User: The target is a carrier domain-containing protein, possibly just one domain of it. What site does this 89-residue minibinder face?

Target: MTASRPLPGDQAETEIRGWLIDRLSESLSRPRHEINPDMPFIECGLDSVAALSLFGDIEEKFGLYLEPAIAWEYHPTVTAMAAYLASEAGASA

Starting binder: SSEAKYAAASKLFMMLSEVMKIIREGGLSKSQVKKIRSEIISAVSENEGDPKEVARAIINGDPKFEGMNKLLSKSQLKKLKKIAKKYLN

Folding the sequences together gives this model.
Amino acid sequence: MTASRPLPGDQAETEIRGWLIDRLSESLSRPRHEINPDMPFIECGLDSVAALSLFGDIEEKFGLYLEPAIAWEYHPTVTAMAAYLASEAGASA
Amino acid sequence: SSEAKYAAASKLFMMLSEVMKIIREGGLSKSQVKKIRSEIISAVSENEGDPKEVARAIINGDPKFEGMNKLLSKSQLKKLKKIAKKYLN
């Protein structure tokens, strides 16, 4: 499977948000509607192991490097991460 | 406590950012970097996310770091150990 490059702007961010919600839904064994996209990952119940796995999945999906400290400290929610990834995908291309 | 868990995760991820920078600069393929990353994730899991225990594993050259120990140069491994030592205090 070739890595898909999301489109810049609101469409790309919306698609990334949905994908992240799916990943959290699977990781936490919760339905999508129970995933609060504005809640910090640690408060959602994502421990450091699961967070590192998520960050690795993000890197593989988007073909970019995700610095763990920056992801954890500055983009700690689905909403923040989706905005960051949308911006980075446009810049890193 | 919640605060303690957050602080430990933050410290762990700060250390891993520095560690992954050395690994990425090592001229390794994407699959080789992925192998080393998976070894780090396993070490974090085995040590319950404790940044000091992960740091000790790196410093001691834990044999579970097969890819890290084989794929990185001696100079790069020395840099990783120097980074990890910062997180024992």
């Amino acid at each position: 499977m070739t890595a898909s490059r999301p489109l810049p702007g609101d469409q790309a961010e919306t698609e990334i948000r949905g994908w992240l919600i799916d990943r959290l839904s699977e990781s936490l064994s919760r339905p999508r509607h129970e995933i609060n996209p504005d809640m910090p990952f640690i408060e959602c119940g994502l421990d450091s192991v699961a967070a590192l796995s998520l960050f690795g999945d993000i890197e593989e999906k988007f073909g970019l490097y995700l610095e763990p400290a920056i992801a954890w400290e500055y983009h700690p929610t689905v909403t923040a991460m989706a905005a960051y990834l949308a911006s980075e995908a446009g810049a890193s291309a | 406590s919640s605060e303690a868990k957050y602080a430990a995760a933050s410290k762990l991820f700060m250390m891993l950012s520095e560690v992954m920078k050395i690994i990425r600069e090592g001229g390794l393929s994407k699959s080789q970097v992925k192998k080393i990353r998976s070894e780090i994730i396993s070490a974090v899991s085995e040590n319950e996310g404790d940044p000091k225990e992960v740091a000790r594993a790196i410093i001691n050259g834990d044999p579970k770091f097969e890819g890290m120990n084989k794929l990185l140069s001696k100079s790069q491994l020395k840099k990783l150990k120097k980074i990890a030592k910062k997180y024992l205090n």

Advisor: The site is mostly helical. The target offers nonpolar surface at Ile42, Val49, Leu52, Pro68, Ala69 and Trp72, along with Tyr65 and the acidic Glu59, Glu60, Glu67 and Glu73. The binder meets it with helices 1 and 2. All structures and effects on binding here are computed predictions, not measurements.

User: How does the candidate A9G/S10P, in helix 1, compare with the start?

Advisor: It ranks far worse. Binder Ala9 originally rests against target Trp72, and binder Ser10 hydrogen-bonds to target Glu73. The candidate has no reliably predicted placement. Glycine and proline both tend to destabilize helices, a plausible cause, though their effects cannot be separated here.

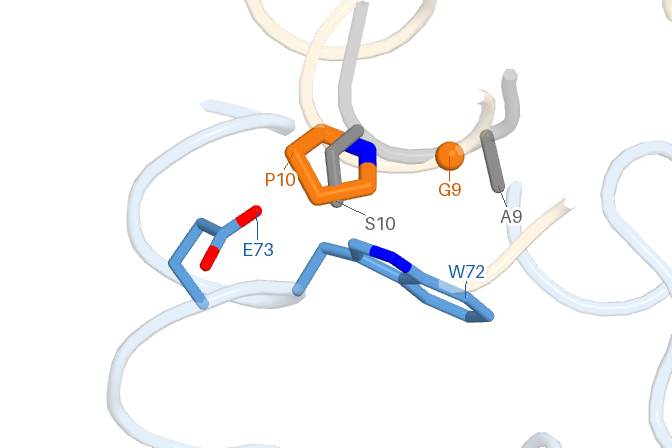
A9G/S10P is overlaid on the earlier pose, with old side chains gray, new ones orange, and target Trp72 and Glu73 blue. Throughout, dashed lines are the polar contacts of just the one model drawn; the discussion ignores those that don't recur across predictions.

User: What about F13H/K34L, one edit in each helix?

Advisor: Predicted binding is weaker. Binder Phe13 touches target Ser48, Ala51, Leu52, Pro68, Ala69 and Trp72, whereas the more polar histidine keeps only Leu52, Pro68 and Trp72. Binder Lys34's salt bridge to target Glu60 disappears, and binder Tyr6 loses target Trp72. Either edit could be responsible.

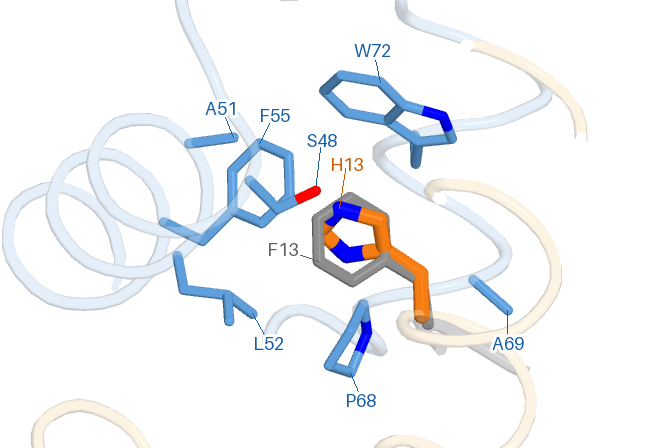
F13H is shown with target residues including Leu52, Pro68 and Trp72.

User: What does L12K do in helix 1?

Advisor: It scores far below the start. Binder Leu12 only grazes target Ser48, yet with lysine the complex cannot be modelled with confidence. That contact explains little; perhaps a charge here disturbs the binder's own packing.

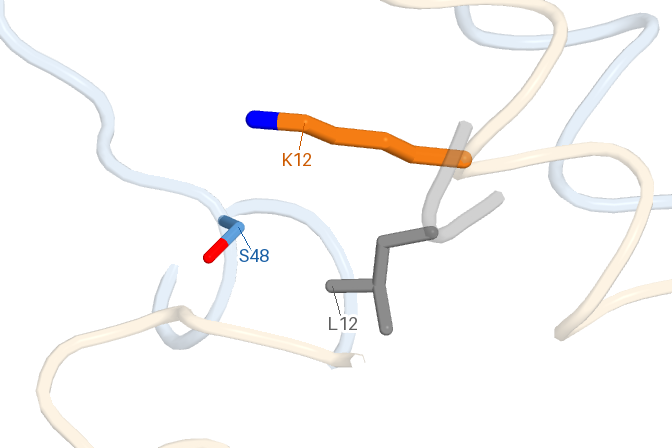
L12K is overlaid on the earlier pose near target Ser48.

User: And M14R, in the same helix?

Advisor: This candidate ranks better and becomes the running best. Binder Met14 hardly reaches target Ala69, while arginine forms a salt bridge with target Glu73. A long, positive side chain appears to suit this acidic part of the site.

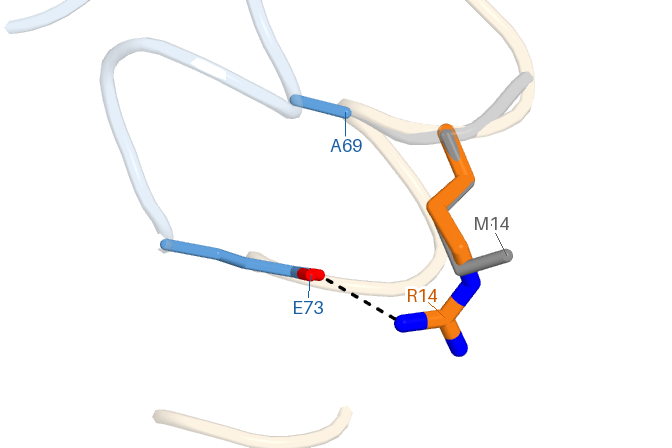
M14R is shown with target Ala69 and Glu73.

User: With M14R in place, how does L12K fare?

Advisor: It ranks far worse than the running best. As before, binder Leu12 just brushes target Ser48, and the lysine version has no dependable placement. Evidently a residue can matter while making little contact with the target.

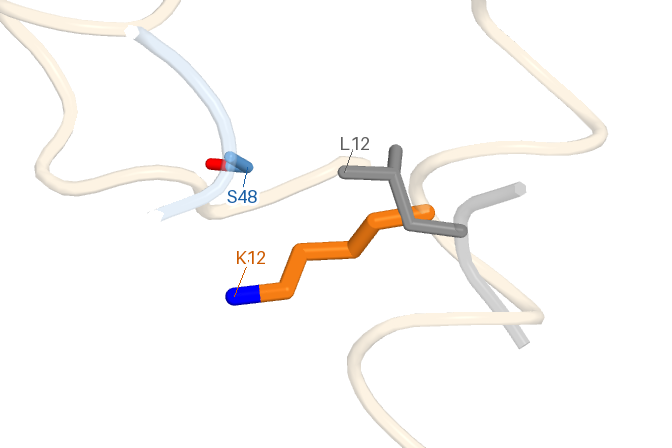
L12K is shown beside target Ser48.

User: What happens with S17R, further along helix 1?

Advisor: Predicted binding is much weaker. Binder Ser17 touches target Glu67 and hydrogen-bonds to the backbone of target Ala69. Arginine gains a salt bridge to Glu67 but gives up the backbone bond. Binder Tyr6 also loses target Ile42, and binder Ser10 loses the hydrogen bond it makes to target Trp72 in the running best. The extra bulk may shift the helix.

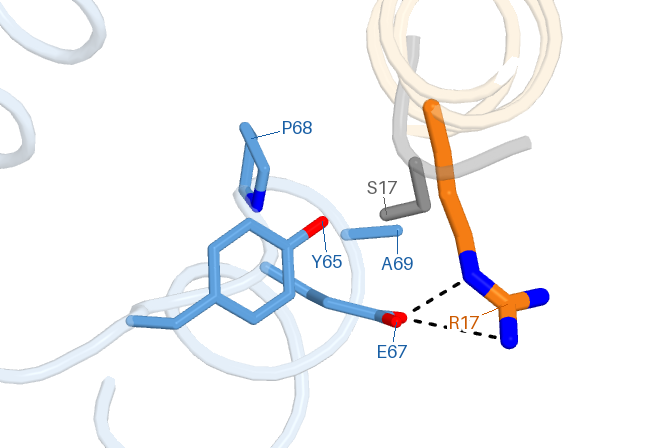
S17R is shown with target Tyr65, Glu67, Pro68 and Ala69.

User: How about R37N in helix 2?

Advisor: It ranks about level and is not kept. Binder Arg37 forms a salt bridge with target Glu59, while asparagine finds no lasting partner. New contacts from binder Phe13 to target Phe55 and binder Met20 to target Pro68 may offset the loss.

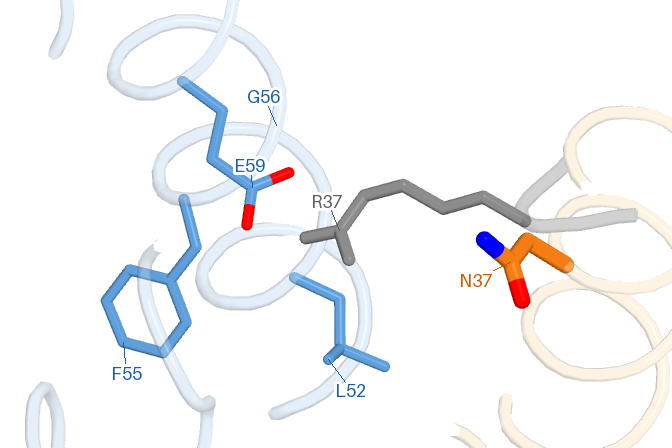
R37N is shown with target Leu52, Phe55, Gly56 and Glu59.

User: What does S17L give?

Advisor: It scores far below the running best. Leucine cannot make binder Ser17's side-chain hydrogen bond to the target Ala69 backbone, and no trustworthy arrangement emerges. Since charged and nonpolar replacements both do badly, this position probably needs small size, the hydrogen bond, or both.

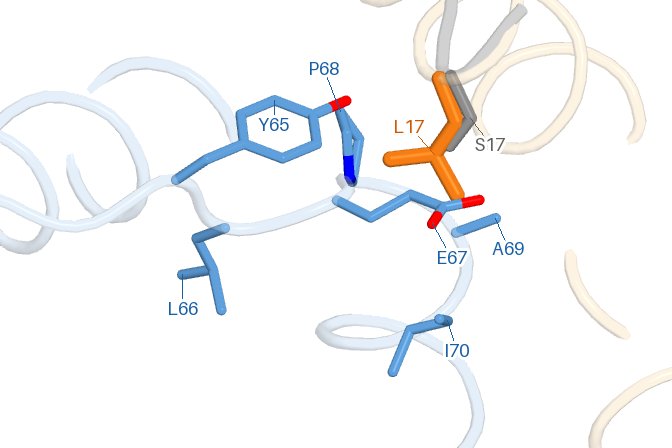
S17L is overlaid on the earlier pose beside target residues Tyr65 through Ile70.

User: And S10V/R37Y, across both helices?

Advisor: The pair ranks far better, and both edits join M14R in the running best. Binder Val10 trades serine's hydrogen bond to target Trp72 for contact with target Glu73. Binder Tyr37 gives up the salt bridge to target Glu59, lies against target Leu52 and Gly56, and hydrogen-bonds to Leu52's backbone. Glycine's lack of a side chain plausibly leaves room for the ring.

Elsewhere, binder Phe13 and Arg14 gain target Phe55 and Ala69 respectively, while binder Ser17 loses target Glu67. This candidate alone cannot divide the credit between the edits.

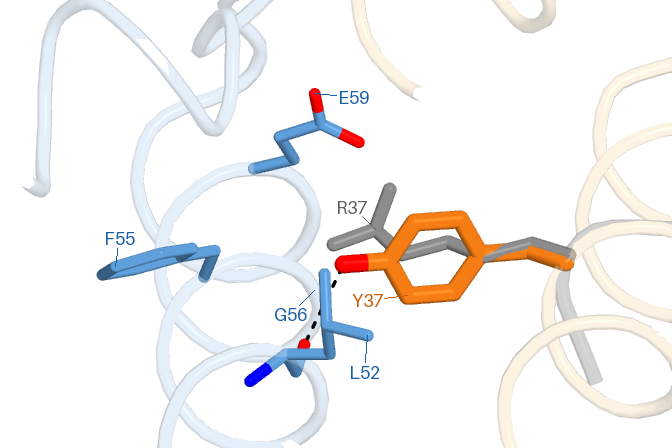
R37Y is shown with target Leu52, Phe55, Gly56 and Glu59.

User: What is the effect of R24T in helix 1?

Advisor: It ranks worse. In the running best, binder Arg24 touches target Tyr65 and forms a salt bridge with target Glu59. Short, neutral threonine keeps only the Tyr65 contact, so the lost charge pair is the likely cost.

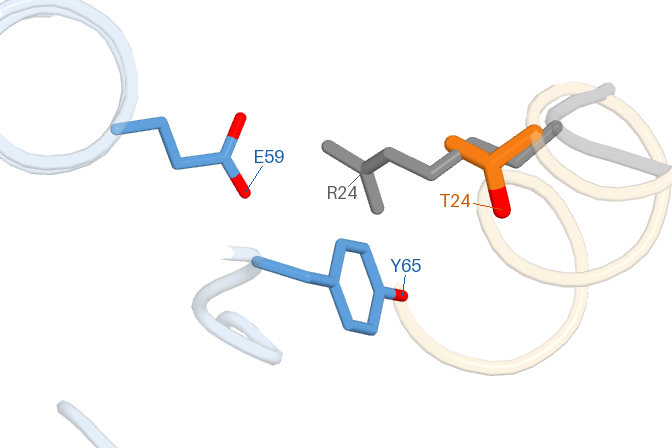
R24T is shown with target Glu59 and Tyr65.

User: And A9I, earlier in that helix?

Advisor: Predicted binding is stronger, so A9I is carried forward. Both alanine and isoleucine at binder position 9 touch target Trp72. No new partner appears, but the larger nonpolar side chain may cover the indole ring more fully.

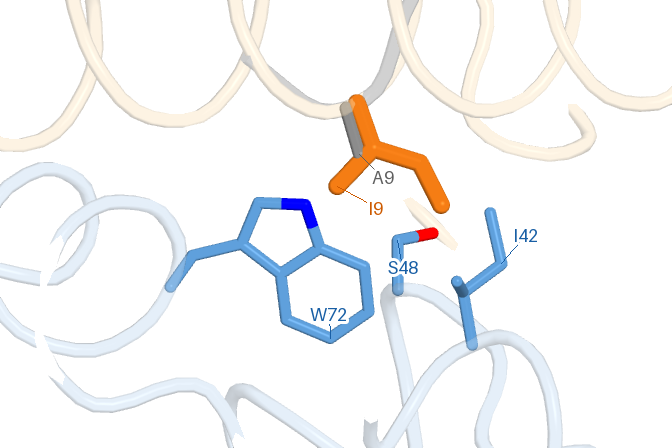
A9I is shown with target Ile42, Ser48 and Trp72.

User: How does K21R, also in helix 1, compare?

Advisor: It scores about the same, and lysine stays. Either positive side chain forms a salt bridge with target Glu67. Binder Ser17 regains contact with that glutamate, without evident benefit.

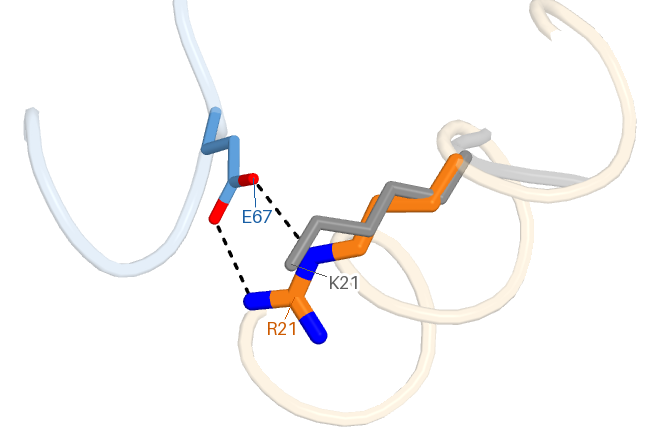
K21R is shown beside target Glu67.

User: What about V33I/S38Q in helix 2?

Advisor: The ranking is essentially unchanged, and neither edit is kept. These binder positions make no consistent contact with the target before or after, which fits the result.

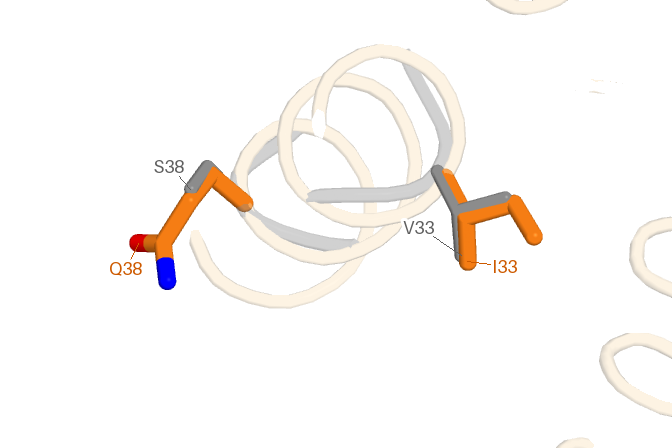
V33I/S38Q is shown with no target residue near enough to draw.

User: And V44T, in the same helix?

Advisor: It ranks alongside the running best, which stands. Binder Val44 sits against target Val49 and Leu52, and threonine keeps both contacts. Their similar branched shapes probably explain why the added hydroxyl is tolerated.

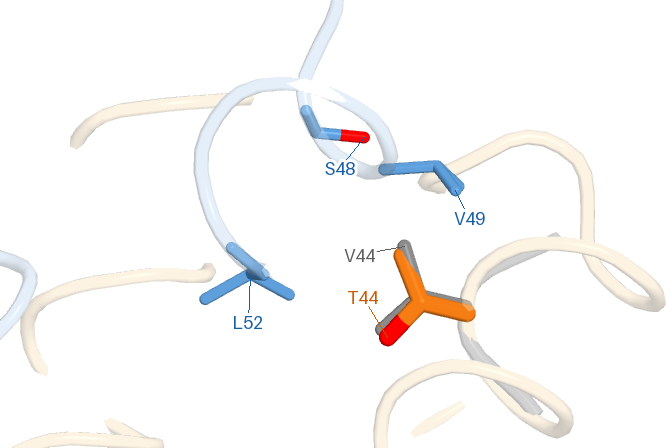
V44T is shown with target Ser48, Val49 and Leu52.

User: What comes of L16W in helix 1?

Advisor: Predicted binding is far weaker. Tryptophan retains binder Leu16's contact with target Leu52 and adds target Pro68. However, binder Tyr37 and Val44 both stop packing against Leu52, although Tyr37 gains a hydrogen bond to the target Gly56 backbone. The large ring seems to wedge helix 2 out of position.

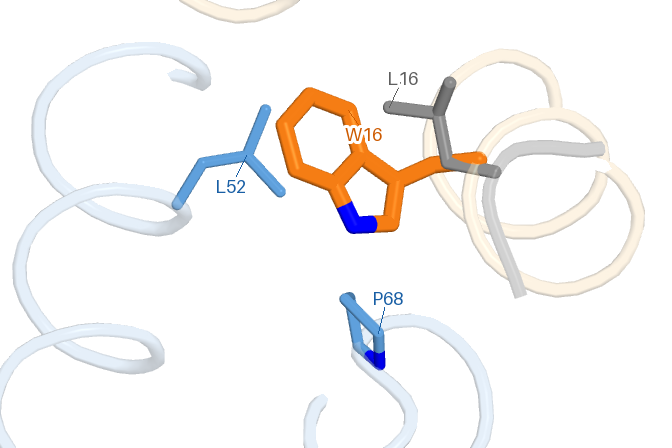
L16W is shown with target Leu52 and Pro68.

User: How does K21M do?

Advisor: It scores roughly even and is not adopted. Methionine loses binder Lys21's salt bridge to target Glu67 and has no stable target contact. Together with K21R, this suggests that the bridge contributes little.

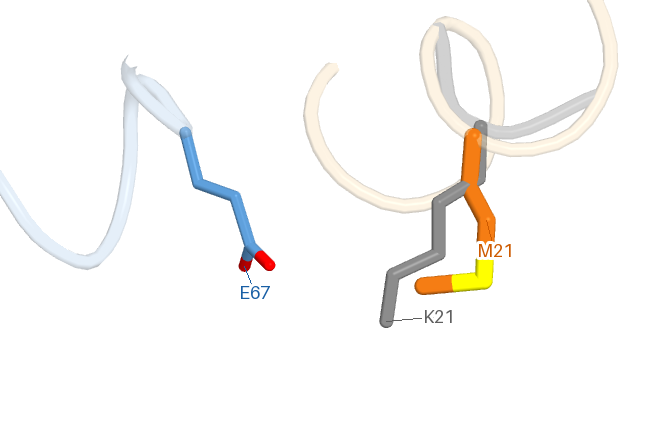
K21M is shown beside target Glu67.

User: What about I41N in helix 2?

Advisor: It scores below the running best. Asparagine still touches target Leu52, as binder Ile41 does, but binder Tyr37 loses its packing and hydrogen bond there, and binder Arg24 loses its bridge to target Glu59. Binder Met20 and Ser45 gain target Pro68 and Val49 respectively, apparently too little to compensate. A polar amide likely unsettles this nonpolar cluster.

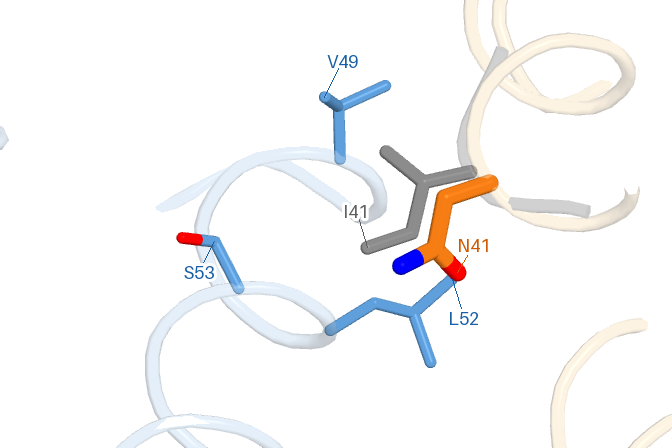
I41N is shown with target Val49, Leu52 and Ser53.

User: And F13V, back in helix 1?

Advisor: It ranks far worse. Of binder Phe13's broad set of target contacts, valine retains only Pro68 and Trp72. Binder Tyr6 loses target Trp72 and binder Val10 loses target Glu73, though binder Ile9 picks up target Ile42. Valine is probably too small to fill the ring's space.

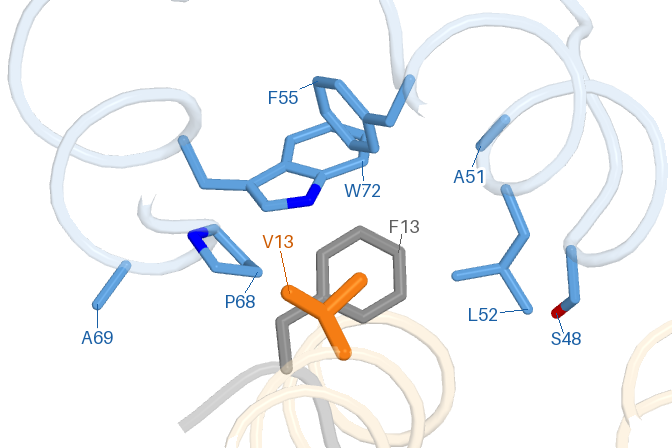
F13V is shown with target residues including Leu52, Phe55, Pro68 and Trp72.

User: What does V10S, restoring the original serine, do?

Advisor: Predicted binding is about the same, so valine stays. Serine keeps binder Val10's contact with target Glu73 and adds a hydrogen bond to target Trp72. This suggests that R37Y supplies most of the gain from S10V/R37Y, although the comparison now includes A9I.

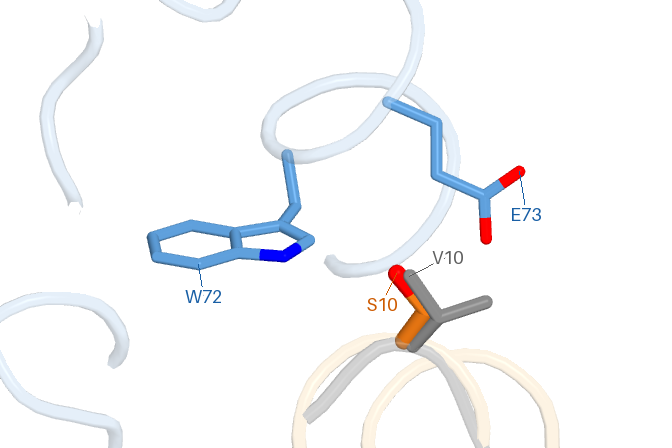
V10S is shown with target Trp72 and Glu73.

User: Which design is best overall?

Advisor: The one carrying A9I/S10V/M14R/R37Y, which ranks far better than the start and has a confidently predicted interface.

Its sequence is: SSEAKYAAIVKLFRMLSEVMKIIREGGLSKSQVKKIYSEIISAVSENEGDPKEVARAIINGDPKFEGMNKLLSKSQLKKLKKIAKKYLN

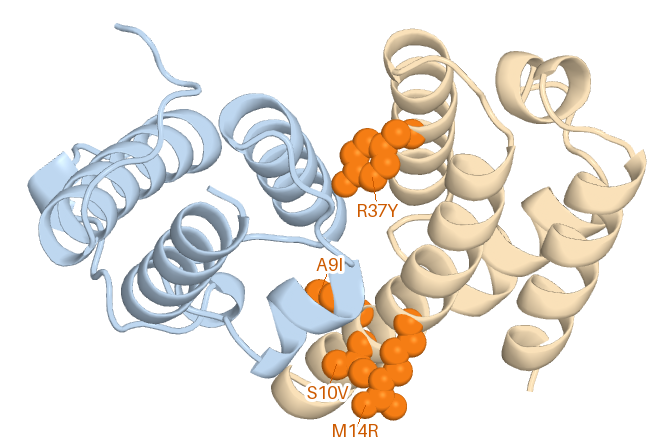
The whole complex is shown with the target pale blue, the binder pale orange, and side chains that differ from the start as orange spheres.

User: What does this target want from a binder?

Advisor: The predictions favor a closely fitted nonpolar center. On the binder, that means aromatic Phe13 between target Leu52, Pro68 and Trp72, and Ile9 against that tryptophan. Binder Leu16 and Ile41 supply medium-sized aliphatic side chains around target Leu52, where binder Tyr37 adds a ring and a hydrogen bond to the backbone.

Around this center, they favor small binder Ser17 at the target Ala69 backbone, and long, positive binder Arg14 and Arg24 facing target Glu73 and Glu59 respectively. Binder position 10 accepts serine or valine, and positions 21, 33, 38 and 44 tolerate the edits tried.

They disfavor lysine at binder position 12, a small side chain at 13, added bulk at 16 or 17, threonine at 24 and a polar amide at 41. The pairs F13H/K34L and A9G/S10P, the latter likely disrupting helix 1, are also ones to avoid.